The target is an Fe-S metabolism associated domain-containing protein.

Target sequence: MNKWPNKIQEIIDEFSDALDQMERYEMLFEYAEEIDELDKSEWTNKTRVVGCQSEAHVLIEFGENGFHLRGSSDSQIIQGLMAITAIALEGLTPEEVTGFSPNFVSEMKVLETLTPNRANGFLNMFMRIQDDAREMLG

Starting nanobody, numbered sequentially along the chain: EVQLVESGGGLVQPGGSLTLSCAASGSISSIIAMAWYRQAPGKKRELVAGIPNNGDTKYMDSVKGRFTISRDNAKNSVYLQMNSLRAEDTAVYYCAAFSDSRRKPIYWGQGTLVTVSS

All structures and binding changes here are computed predictions, not laboratory measurements.

Q: What does Arg102Gln, in the nanobody's CDR3 loop, do?

A: It is predicted to weaken binding, so the start remains the current lead. Arg102 forms a salt bridge with target Glu37 and rests against target Asp74, Gln76 and Gln79. The mutant cannot be placed reliably, but losing a positive charge near acidic residues may be costly.

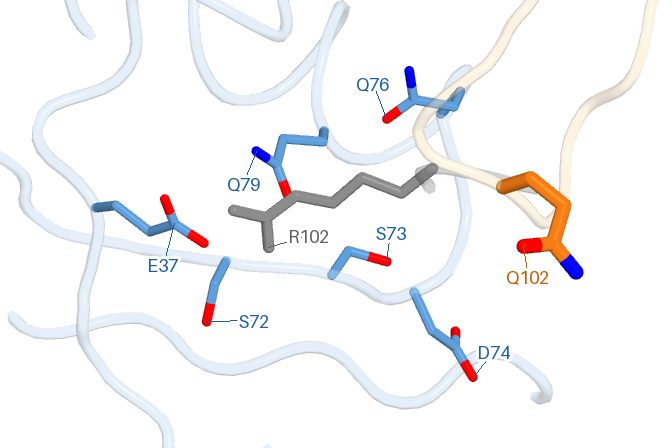
Arg102Gln, with the old side chain gray, the new one orange, and target residues including Glu37, Asp74 and Gln76 blue. Throughout, dashed lines are the polar contacts of just the one model drawn; the text counts only contacts that most of the models share.

Q: How does Lys58Thr in CDR2 fare?

A: The predicted effect is positive, and this mutant becomes the current lead. Both side chains touch target Asp20. Elsewhere, binder Leu47 gains target Met22 and binder Phe98 gains target Tyr25 and Phe29, while binder Asn54 loses its hydrogen bond to the target's Thr113 backbone. The shorter threonine may let the hydrophobic surfaces settle closer.

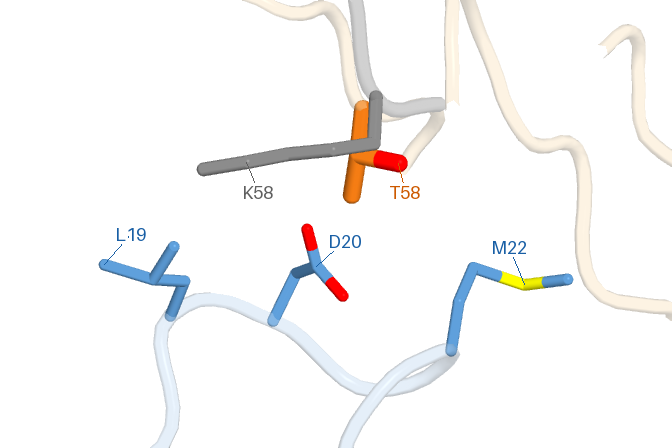
Lys58Thr beside target Leu19, Asp20 and Met22.

Q: What about Pro105Tyr with Ile106Leu in CDR3?

A: The mutant is predicted to bind more weakly and is set aside. Both original residues lie against target Phe29. Tyrosine's bulk or leucine's different branching could spoil that fit, though the new arrangement is uncertain.

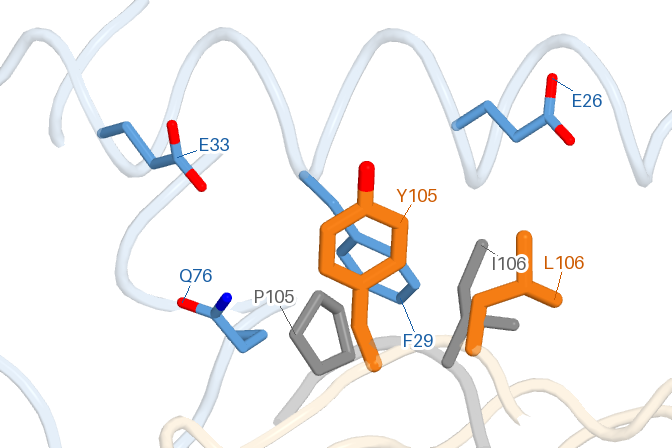
Pro105Tyr and Ile106Leu with target Glu26, Phe29, Glu33 and Gln76.

Q: What follows from Ile28Thr in CDR1 plus Phe98Leu in CDR3?

A: Predicted binding is about the same, and the current lead stays. Neither residue at binder position 28 contacts the target consistently. Phe98 spans target Met22, Tyr25, Glu26 and Phe29, whereas leucine only grazes Met22. New contacts may compensate, including binder Ile32 against target Phe29 and a salt bridge from binder Arg102 to target Glu33.

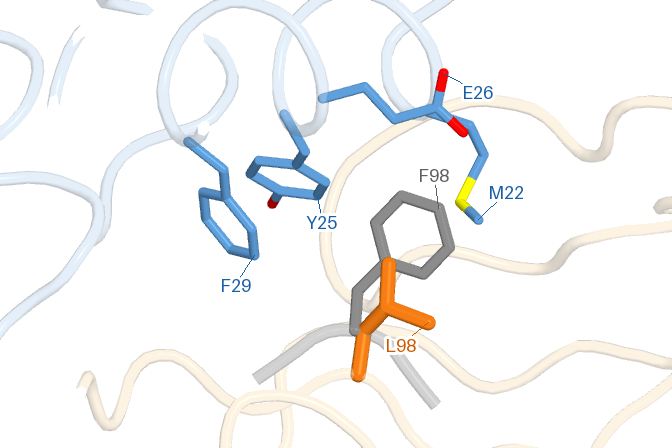
Phe98Leu facing target Met22, Tyr25, Glu26 and Phe29.

Q: And Thr58Leu, Phe98Ile and Ile106Leu together?

A: This mutant is far less likely to bind, by the model, and is dropped. It alters the binder's contact with target Asp20 and its packing along the target helix from Met22 to Phe29. No dependable structure emerges, and no single substitution can be blamed.

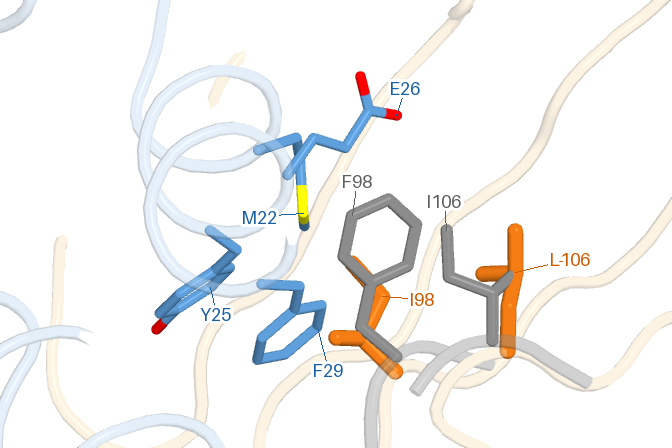
Phe98Ile and Ile106Leu with target Met22, Tyr25, Glu26 and Phe29.

Q: What happens with Asp100Gln and Arg102Ser in CDR3?

A: The predicted effect is strongly negative, so neither is kept. Asp100 hydrogen-bonds to target Ser75 and the backbone of target Gln76 and Ile77, and pairs with target Arg118. Longer, uncharged glutamine probably cannot reproduce this network, while serine cannot replace Arg102's salt bridge to target Glu37. The mutant's own contacts are unresolved.

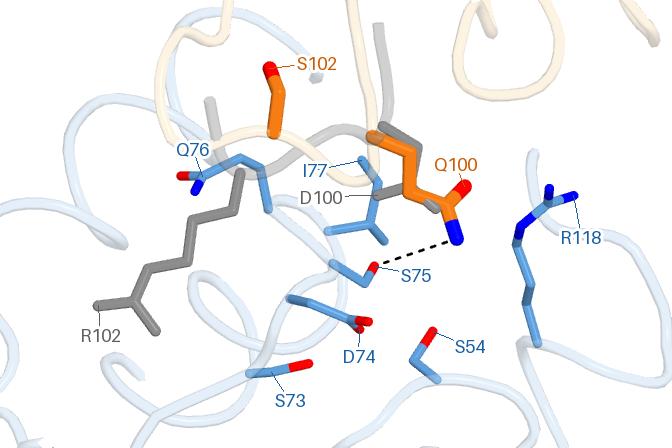
Asp100Gln and Arg102Ser near target Asp74, Ser75, Gln76, Ile77 and Arg118.

Q: How do Ser99Asp and Pro105Gly in CDR3 affect binding?

A: They are predicted to strengthen it, and both enter the current lead. Binder residue 99 skims target Phe29 and Gln76 before and after, while glycine gives up most of proline's contact with Phe29. Binder Arg102 loses its salt bridge, but Arg103 gains one to target Glu33, Ile32 meets target Phe29, and Asn54 regains its bond to target Thr113. A more flexible loop may permit this rearrangement, although the aspartate could also contribute.

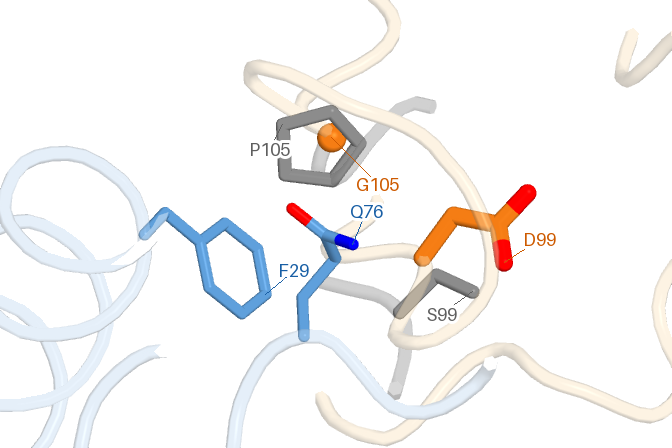
Ser99Asp and Pro105Gly beside target Phe29 and Gln76.

Q: What does Gly105Ser do alone?

A: It is predicted to weaken binding, so glycine stays. Serine leans on target Phe29 and hydrogen-bonds to target Gln76. However, binder Arg103 loses its salt bridges to target Glu33 and Glu37, with binder Arg102 taking over Glu37. Glycine's small size or backbone freedom may matter more than extra local contact.

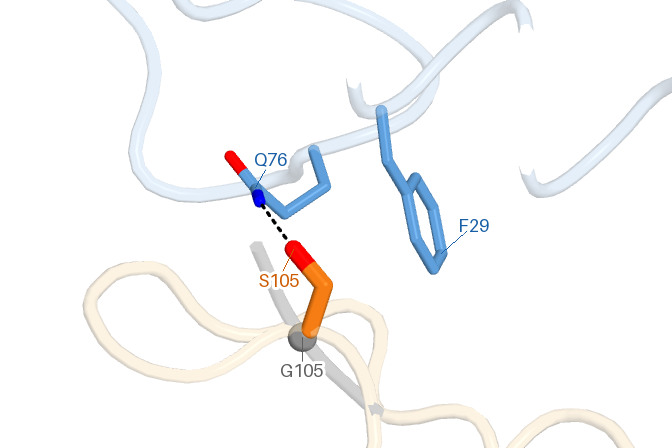
Gly105Ser with target Phe29 and Gln76.

Q: How does the combination of Ile32Val, Phe98Thr and Arg103Thr fare?

A: It is predicted to bind much more weakly and is discarded. Ile32 in CDR1 covers target Tyr25, Phe29 and Ile77, Phe98 shares those aromatic rings, and Arg103 pairs with target Glu33 and Glu37. Reduced hydrophobic surface and lost charge are plausible causes, but the modelled complex is too uncertain to tell.

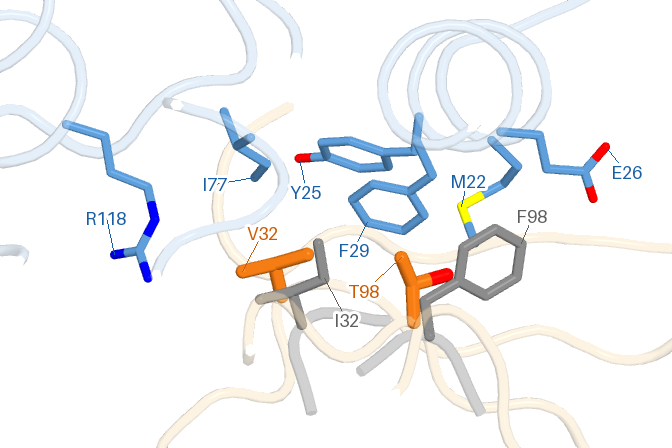
Ile32Val and Phe98Thr near target Met22, Tyr25, Phe29 and Ile77.

Q: What about Thr58Tyr, Asp100Gln and Arg103His?

A: By the model, binding is far less likely, and the current lead stands. The original residues engage target Asp20, the Ser75 region with Arg118, and Glu33 with Glu37, respectively. The mutant has no trustworthy placement. Asp100Gln again accompanies a large setback, which suggests, without proving, that the aspartate matters.

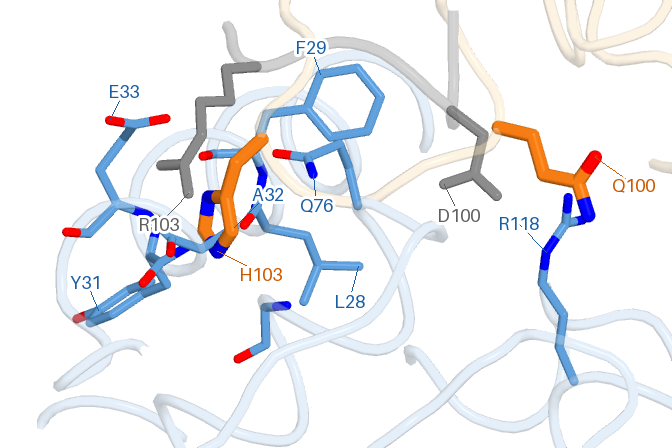
Asp100Gln and Arg103His, overlaid on the earlier design's pose, with target Phe29, Glu33, Gln76 and Arg118.

Q: What if Asn54Gly in CDR2 is paired with Gly105Ser?

A: The predicted effect is strongly negative, and neither is adopted. Asn54 hydrogen-bonds with target Gln21 and the backbone of target Thr113 and Leu114, whereas glycine makes no lasting contact. Ser105 behaves as before. Since Gly105Ser alone costs less, losing the asparagine probably adds to the damage.

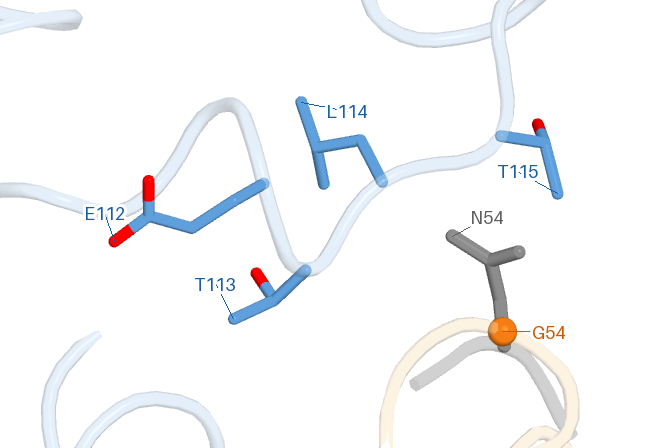
Asn54Gly beside target Glu112, Thr113, Leu114 and Thr115.

Q: What comes of Pro52Leu and Asp56Ser in CDR2, with Arg103Pro?

A: The mutant is predicted to bind more tightly and becomes the current lead. Pro52 touches only target Gln21, while leucine also reaches target Met22 and Tyr25. Binder Ala35 gains Met22 too. Ser56 has no regular partner, and Pro103 forfeits the arginine's salt bridges. Added hydrophobic packing may outweigh that loss, though leucine is not tested alone.

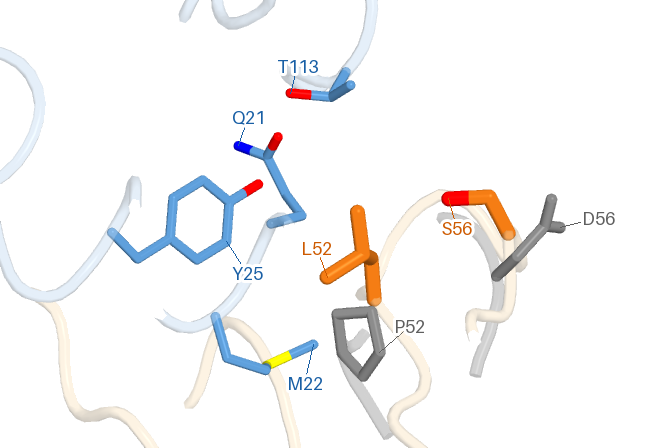
Pro52Leu and Asp56Ser with target Gln21, Met22, Tyr25 and Thr113.

Q: What does Arg102Ser do by itself?

A: It is predicted to weaken binding, so arginine stays. Either residue merely brushes target Gln76, and binder Tyr37 even gains a hydrogen bond to target Glu26. The contacts do not explain this result.

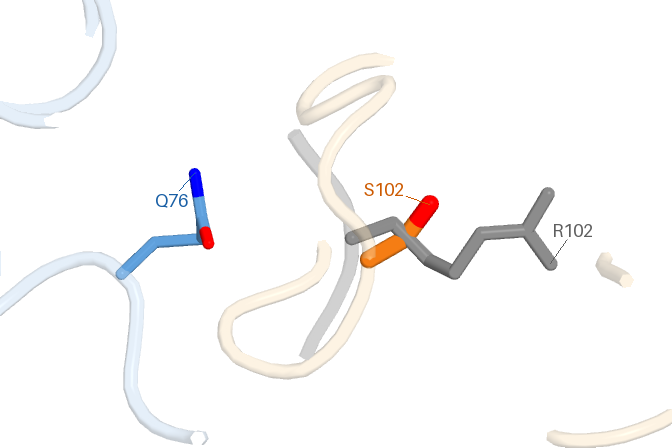
Arg102Ser next to target Gln76.

Q: How does Ile32Leu compare?

A: Predicted binding is essentially unchanged, and isoleucine is retained. Both side chains sit against target Tyr25, Phe29 and Ile77, suggesting that this patch accepts either hydrophobic shape.

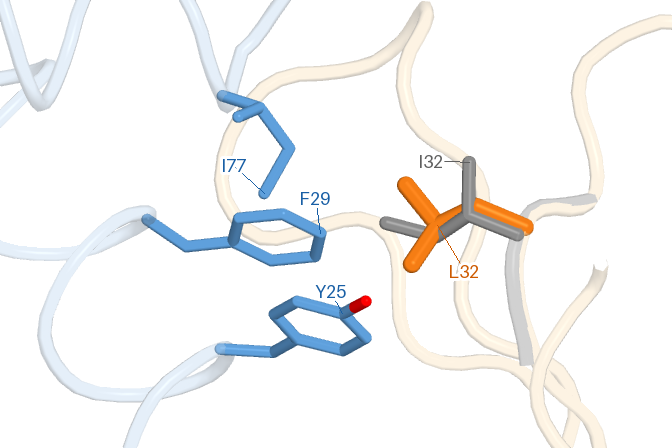
Ile32Leu facing target Tyr25, Phe29 and Ile77.

Q: What happens with Asp99Ser, Arg102Lys and Gly105Val?

A: The predicted effect is negative, leaving the current lead in place. Binder residue 99 remains peripheral, lysine forms a salt bridge with target Glu37, and valine presses against target Phe29 and Gln76. Meanwhile, binder Ile32 loses target Phe29 and binder Ala35 loses target Met22, so the new contacts may displace more useful packing.

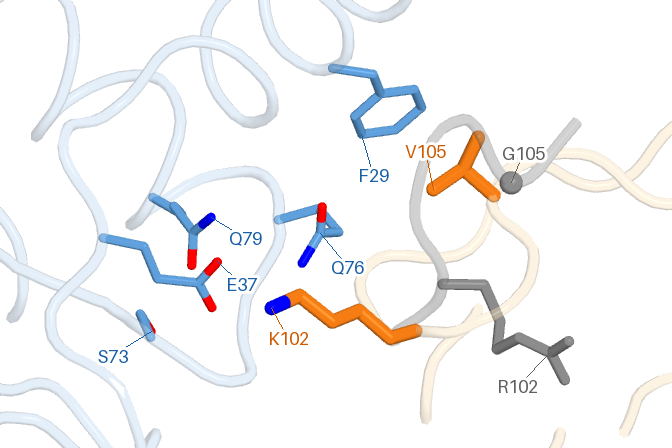
Arg102Lys and Gly105Val near target Phe29, Glu37 and Gln76.

The best design overall carries Pro52Leu, Asp56Ser, Lys58Thr, Ser99Asp, Arg103Pro and Pro105Gly. By the model, it is far more likely to bind than the start, and its interface is confidently predicted.

Its sequence: EVQLVESGGGLVQPGGSLTLSCAASGSISSIIAMAWYRQAPGKKRELVAGILNNGSTTYMDSVKGRFTISRDNAKNSVYLQMNSLRAEDTAVYYCAAFDDSRPKGIYWGQGTLVTVSS

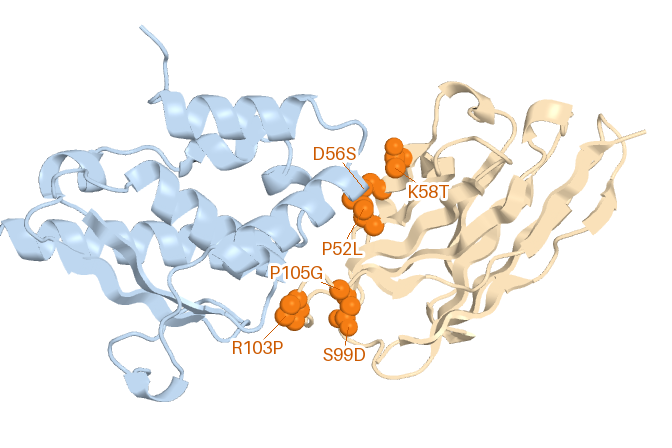
The final complex, with the target pale blue, the binder pale orange, and side chains that differ from the start as orange spheres.

For this target, the predictions favor hydrophobic cover over its Met22, Tyr25 and Phe29. The binder supplies this through Ile32, Leu47, Leu52, Phe98 and Ile106, along with the small Ala33 and Ala35. Leucine appears tolerated at binder positions 32 and 98, whereas isoleucine or threonine at 98 occurs only in combinations that fare badly.

The predictions also favor polar anchors around that patch: binder Asp100 for target Ser75, the adjoining backbone and Arg118, and binder Asn54 for the target's Thr113 backbone. Within CDR3, they support keeping arginine at 102 and avoiding side chains larger than glycine at 105, even where these add contacts.